Editing a minibinder against a WXG100 family protein

The target is a protein known as WXG100 family type VII secretion target.

Target sequence: MGNPDIQDLNSRAASLRSLADHIESLVDPPHTQSTQTMKTWAGPNADDVRGKLKSWRTKCSTVAKTLRVEAHKASQEAKDLQHPKK

Starting binder sequence: MSLTKILKKHIKKFDKDFEEIKEILKNKGGKDSYDEKDQKELLKLMKTEWKSVKKRIKKVISE

Predicted complex (target, then binder):
């Protein structure tokens, strides 16, 4: 790859996608712990914690979507540099 | 609406959510003491996952 701007854009896109994947999955281990390992834990505290983890997952999905949009923009810029418009 | 602004806001919201759950498990878990080891593992999982992701978010914000 000869053009450093293309390399930088593709590296940024890959980093943003990797971060999006990580953010989207980060709640899974603690949510599984709270719902499966601790399935006999019942009461308002258990409901509250599980509810907050579900809400946290939704927030993570929203941020992951944003990161993927930014990754797409960087990939498209790299593609445009490789194939200039007529 | 920059990516930096969105990510900084996200860090603040996650830090708040983490502290709220920690307080529930620590201070409001009376009858929940039966699951004390499992509750500590829940906090450990949350802390480990968030610490790793927060570091990566801060790297993206800085460049």
């Amino acid at each position: 790859m000869g053009n450093p701007d293309i390399q930088d854009l593709n590296s940024r896109a890959a980093s943003l996608r990797s971060l999006a994947d990580h953010i989207e999955s980060l709640v899974d281990p603690p949510h599984t712990q709270s719902t499966q390992t601790m399935k006999t834990w019942a009461g308002p505290n258990a409901d509250d914690v599980r509810g907050k983890l579900k809400s946290w997952r939704t927030k993570c999905s929203t941020v992951a979507k944003t990161l993927r949009v930014e990754a797409h923009k960087a990939s498209q810029e790299a593609k445009d540099l490789q194939h200039p418009k007529k | 609406m920059s990516l930096t602004k969105i990510l900084k806001k996200h860090i603040k919201k996650f830090d708040k959510d983490f502290e709220e759950i920690k307080e529930i498990l620590k201070n409001k878990g009376g009858k929940d003491s039966y699951d004390e080891k499992d509750q500590k593992e829940l906090l450990k999982l949350m802390k480990t996952e968030w610490k790793s992701v927060k570091k990566r978010i801060k790297k993206v914000i800085s460049e």

All structures and binding changes described here are computed predictions, not laboratory measurements.

The first variant combines the binder edits Leu7→Phe, Glu41→Arg and Leu42→Phe, and is a predicted loss for binding. In helix 1, Phe7 meets target Leu67 as leucine did. In helix 2, Arg41 only grazes target Gln33, where glutamate rested, and Phe42 leaves Gln33 to reach target Val49 and Leu53. The ring may be too bulky here, but the edits cannot be separated. The starting design remains the running best.

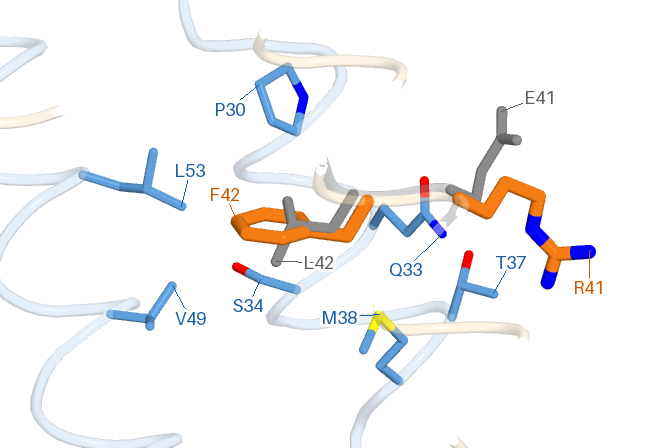
Leu42→Phe and Glu41→Arg near target Gln33, Val49 and Leu53, with old side chains gray, new ones orange and target residues blue. Only one of the repeated predictions is pictured each time, with dashes for its possible hydrogen bonds; the discussion ignores those that don't recur across predictions.

Upon Phe14→Leu and Lys28→Trp, both in helix 1, modeling suggests that the binder retains its affinity. Leu14 keeps target Trp56 and Cys60, adding contact with Lys59 and a backbone hydrogen bond to Trp56. Trp28 merely brushes target Asn45, which lysine lay against. A smaller hydrophobic residue seems tolerable at binder position 14, but neither edit is kept.

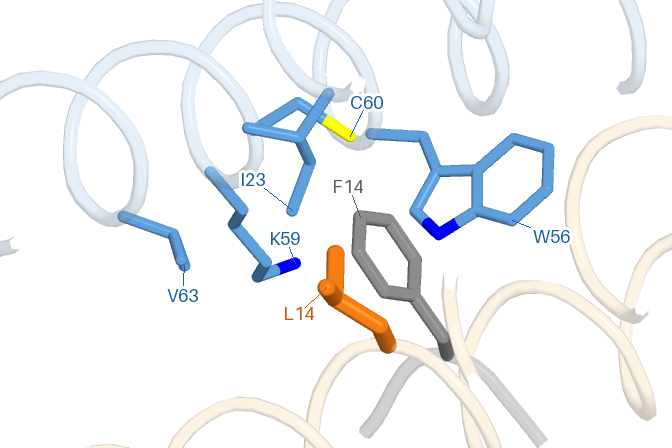
Phe14→Leu beside target Trp56, Lys59 and Cys60.

Following Glu63→Gln, the complex is predicted to be about equally stable. This residue ends the binder chain, and its faint contact with target Arg12 disappears, suggesting that its charge contributes little. The running best is unchanged.

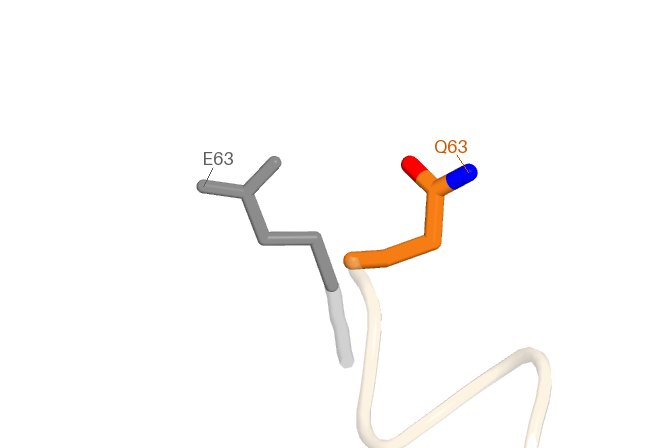
Glu63→Gln, with no target residue close enough to be drawn.

Judged against the running best, the variant with Leu3→Lys and Leu42→Gln has a far looser predicted hold on the target. Binder Leu3 lay against target Leu67 and Glu70, and Leu42 against target Pro30, Gln33, Ser34 and Met38. The variant cannot be placed reliably, so its contacts are unknown. Polar side chains are costly to bury, which could explain a loss at either site. Both edits are dropped.

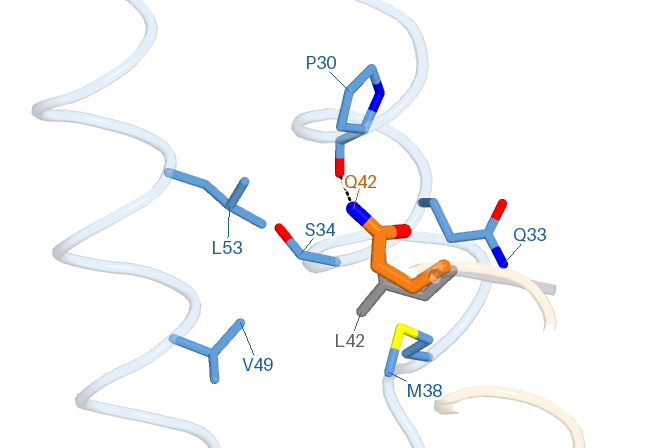
Leu42→Gln among target Pro30, Gln33, Ser34 and Met38.

For Leu3→Val alone, the call is far better predicted binding. The shorter side chain, near the start of helix 1, keeps target Glu70 but leaves Leu67. Binder Leu7, Phe14 and Asp17 gain target Leu19, Lys59 and Trp56, respectively, while losses include the salt bridge from binder Glu20 to target Lys52. Valine may let the helix settle differently, although the contacts do not readily explain so large a gain. This variant becomes the running best.

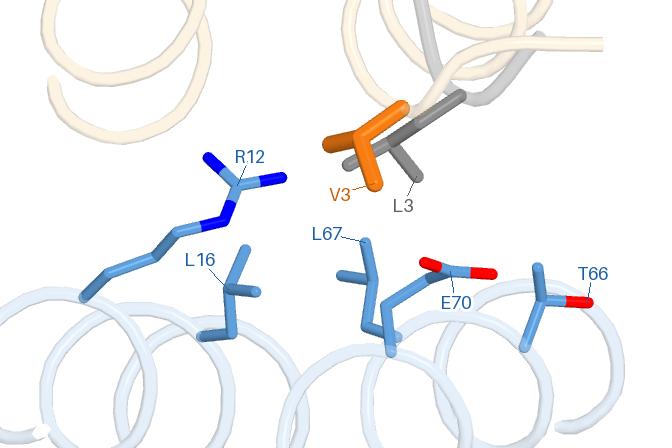
Leu3→Val near target Leu67 and Glu70.

The pair Ile6→Phe and Glu49→Ser is a predicted gain for binding. In helix 1, isoleucine scarcely reached target Thr66, whereas Phe6 covers Val63, Thr66 and Leu67, a largely nonpolar patch suited to a ring. In helix 2, Ser49 gives up target Pro29 but stays against Leu26 and forms a hydrogen bond to its backbone. Binder Phe14 also gains target Leu26 and Val63. Either edit could be responsible, and both are carried forward.

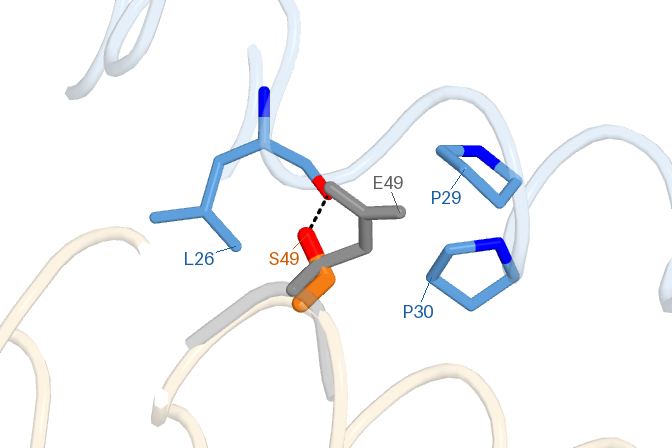
Glu49→Ser beside target Leu26, Pro29 and Pro30.

With Gly30→Lys, Asp32→Glu and Lys55→Ser, modeling suggests that affinity stays about the same. In the binder's loop, Asp32 rested on target Asn45. The longer Glu32 makes hydrogen bonds to target Trp41, Asn45 and the backbone of Ala46, while binder Tyr34 loses target Met38. Binder positions 30 and 55 have no lasting contact before or after. The new bonds may only repay the cost of displacing water, and the edits are set aside.

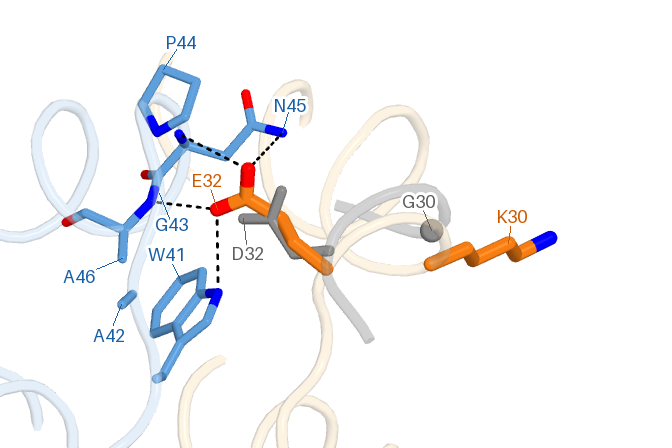
Asp32→Glu and Gly30→Lys, with target Trp41, Asn45 and Ala46.

After the loop edits Asp32→Glu and Tyr34→Val, the modeled complex is about as stable as before. Glu32 makes similar hydrogen bonds, but Val34 loses tyrosine's contacts with target Met38, Thr40 and Trp41 and its hydrogen bond to the Thr37 backbone. Gain and loss may cancel, or both may be small. Neither edit is kept.

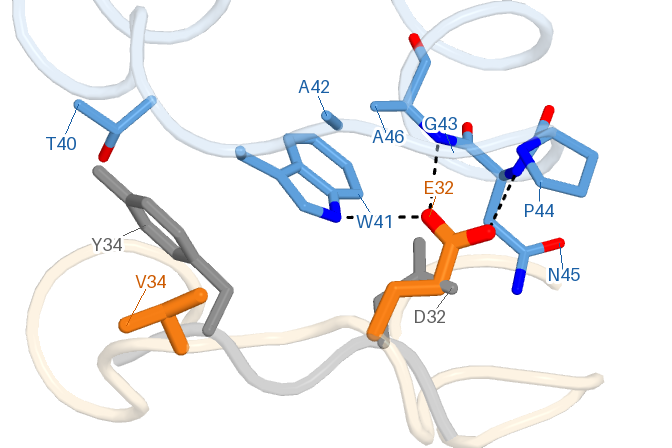
Asp32→Glu and Tyr34→Val near target Thr40, Trp41 and Asn45.

Compared with the running best, the variant with Leu25→Met and Arg56→Gln has a predicted hold that is neither firmer nor looser. Met25 in helix 1 meets target Val49 more lightly than leucine did. Gln56 in helix 2 preserves arginine's contact with target Leu19 and hydrogen bond to Ser18, and adds a bond to His22. A positive charge seems dispensable there, and the running best stands.

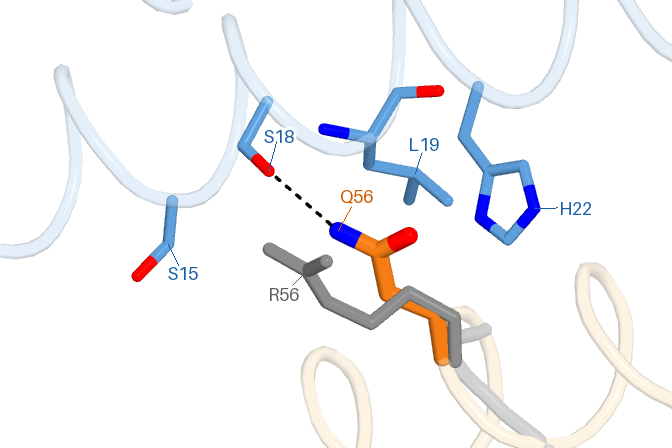
Arg56→Gln beside target Ser18, Leu19 and His22.

For Tyr34→Val with Ser52→Lys, the prediction is no real difference in binding. Of tyrosine's partners, Val34 retains only target Trp41. Lys52 in helix 2 loses serine's hydrogen bond to target His22, but binder Arg56 switches its own from target Ser18 to His22, perhaps compensating. The edits are not adopted.

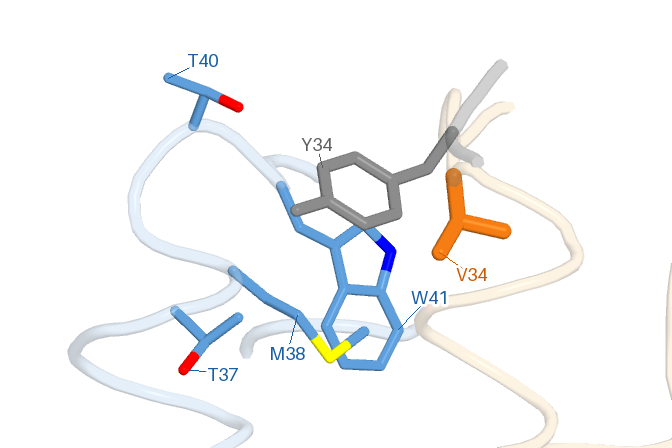
Tyr34→Val near target Thr37, Met38, Thr40 and Trp41.

Phe18→Tyr is predicted to be binding-neutral. Either ring in this helix 1 position leans on target Trp56, and the added hydroxyl finds no evident partner on the target. Phenylalanine stays.

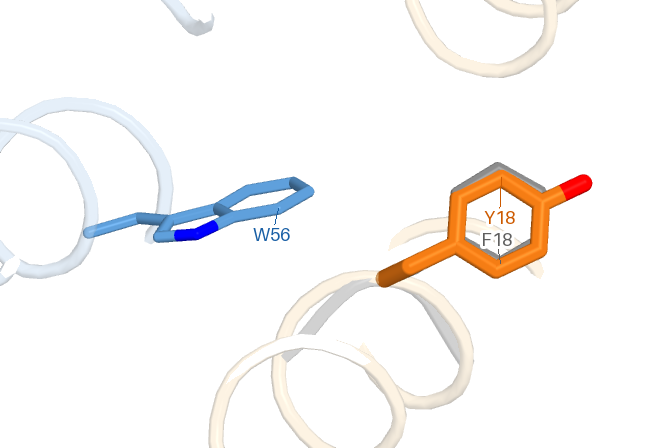
Phe18→Tyr beside target Trp56.

Upon Lys13→Ile, Lys28→Ile and Tyr34→Val, modeling suggests that the binder gains affinity. Neither helix 1 lysine had a persistent contact in the running best. Ile13 only skims target Lys59, but Ile28 settles against target Trp41 and Asn45, while Val34 again keeps only Trp41. Compact hydrophobic side chains plausibly suit this tryptophan in the target's loop. Val34 brought no gain in earlier combinations, which makes Ile28 a candidate, though no edit is isolated. All three enter the running best.

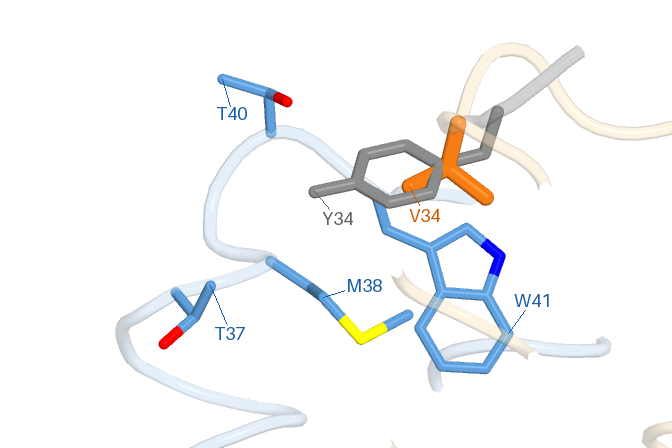
Tyr34→Val with target Thr37, Met38, Thr40 and Trp41.

Following Glu20→Asp and Ser49→Lys, the complex is expected to be about equally stable. Asp20 in helix 1 meets target Lys52 more fully than glutamate did. Lys49 lies along target Leu26 and Pro29 but lacks serine's hydrogen bond to the backbone, suggesting that this bond is replaceable. Neither edit is retained.

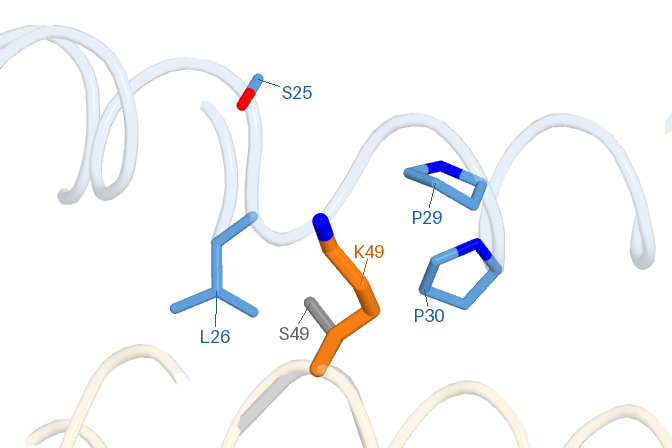
Ser49→Lys beside target Leu26 and Pro29.

Against the running best, the variant with Phe14→Leu and Ile21→Gln has a far looser predicted hold. Leu14 keeps target Trp56 and Cys60, with a backbone hydrogen bond to the former, but loses Leu26, Lys59 and Val63. Further along helix 1, Gln21 keeps target Lys52 and Leu53 but loses Val49 and Trp56. Since Leu14 was tolerated earlier, suspicion falls on the polar amide in a hydrophobic site. However, Phe14 has since acquired more partners and may now matter more. Both edits are rejected.

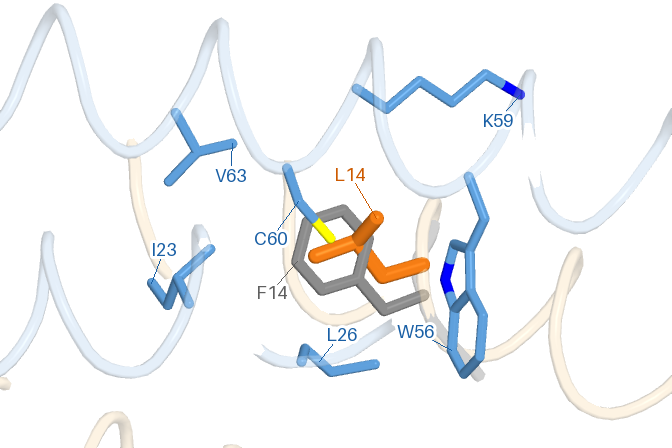
Phe14→Leu among target Leu26, Trp56, Lys59, Cys60 and Val63.

For Ser49→Arg and Val53→Thr in helix 2, the call is no appreciable change in predicted binding. Arg49 keeps the hydrogen bond to the backbone of target Leu26, adds another to that of Ser25 and reaches Pro29 and Pro30. Thr53 retains target Ile23 and Leu26 but loses His22. Losses here and elsewhere may offset arginine's reach, and the running best stays.

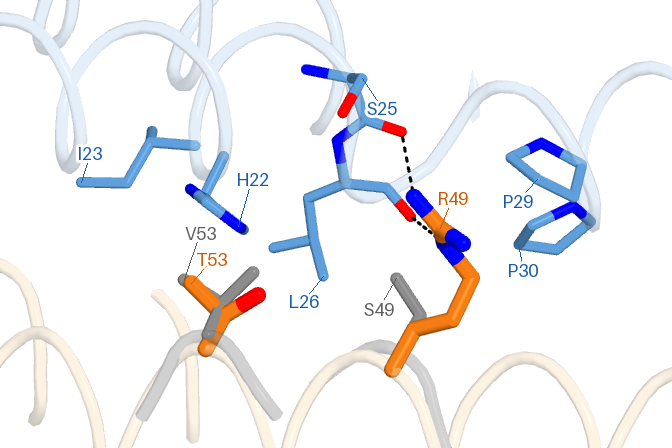
Ser49→Arg and Val53→Thr near target His22, Ile23, Leu26 and Pro29.

The helix 2 combination Leu42→Phe, Met46→Leu and Ile57→Met is a predicted loss for binding. Phe42 reaches target Val49 and Leu53 at the expense of Gln33 and Met38, and binder Asp38 loses its backbone hydrogen bond to target Gln33. Leu46 keeps target Pro30 and adds Trp56, while Met57 preserves target Leu19 and Ile23. Both variants containing Phe42 fare worse, which hints at crowding without proving it. The edits are discarded.

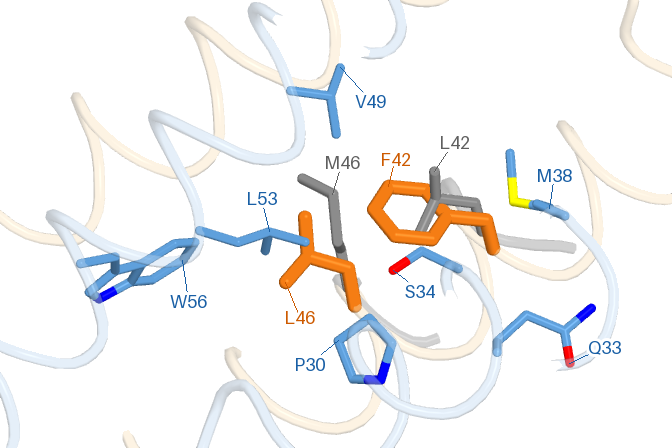
Leu42→Phe and Met46→Leu among target Pro30, Gln33, Val49, Leu53 and Trp56.

With Asp17→Asn in helix 1, modeling suggests that the binder retains its affinity. The neutral amide stays against target Trp56 but loses contact with Lys59, including the salt bridge. That ion pair apparently adds little, and the edit is not kept.

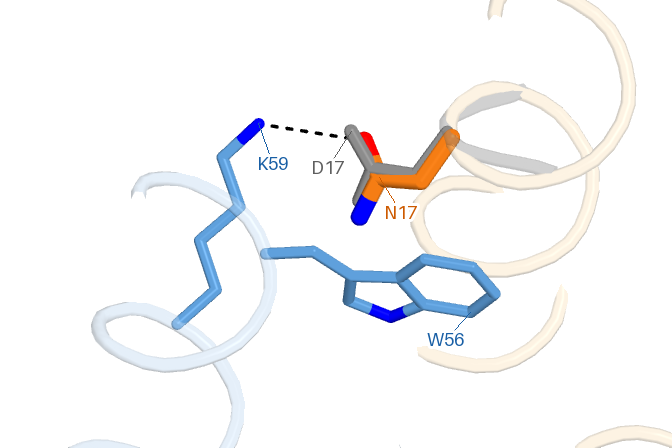
Asp17→Asn beside target Trp56 and Lys59.

The best design overall carries Leu3→Val, Ile6→Phe, Lys13→Ile, Lys28→Ile, Tyr34→Val and Glu49→Ser. It is predicted to bind far better than the starting design, and its interface is modeled with confidence.

Final binder sequence: MSVTKFLKKHIKIFDKDFEEIKEILKNIGGKDSVDEKDQKELLKLMKTSWKSVKKRIKKVISE

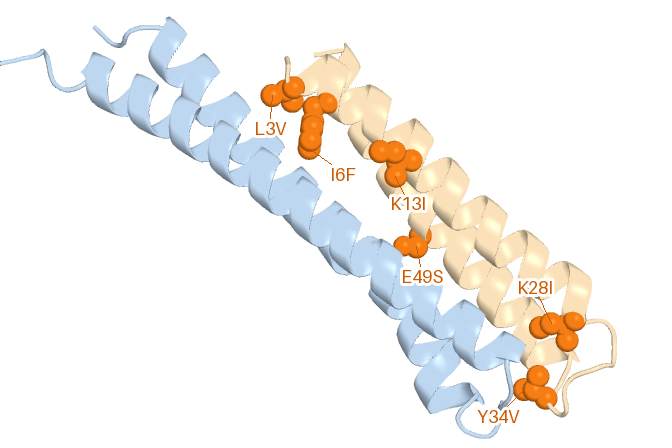
The whole final complex, with the target pale blue, the binder pale orange and side chains that differ from the start as orange spheres.

The predictions favor two binder helices presenting a largely hydrophobic face. In helix 1, that means a small valine at position 3, the only edit to give a gain on its own, with Phe6 against target Val63 and Thr66, and Phe14, Phe18 and Ile21 around target Trp56. Compact nonpolar residues at binder positions 28 and 34 flank target Trp41. In helix 2, Leu42 fits against target Pro30 and Met38, while binder Trp50, Val53 and Ile57 together cover target Leu19, Ile23 and Leu26.

Polar contacts appear more negotiable. Binder position 49 accepts serine, lysine or arginine, position 17 can forgo its salt bridge, and variants with extra hydrogen bonds from position 32 show no predicted gain. The choices to avoid, though each was tried only alongside other edits, are lysine at binder position 3, glutamine at 21 or 42, and phenylalanine at 42.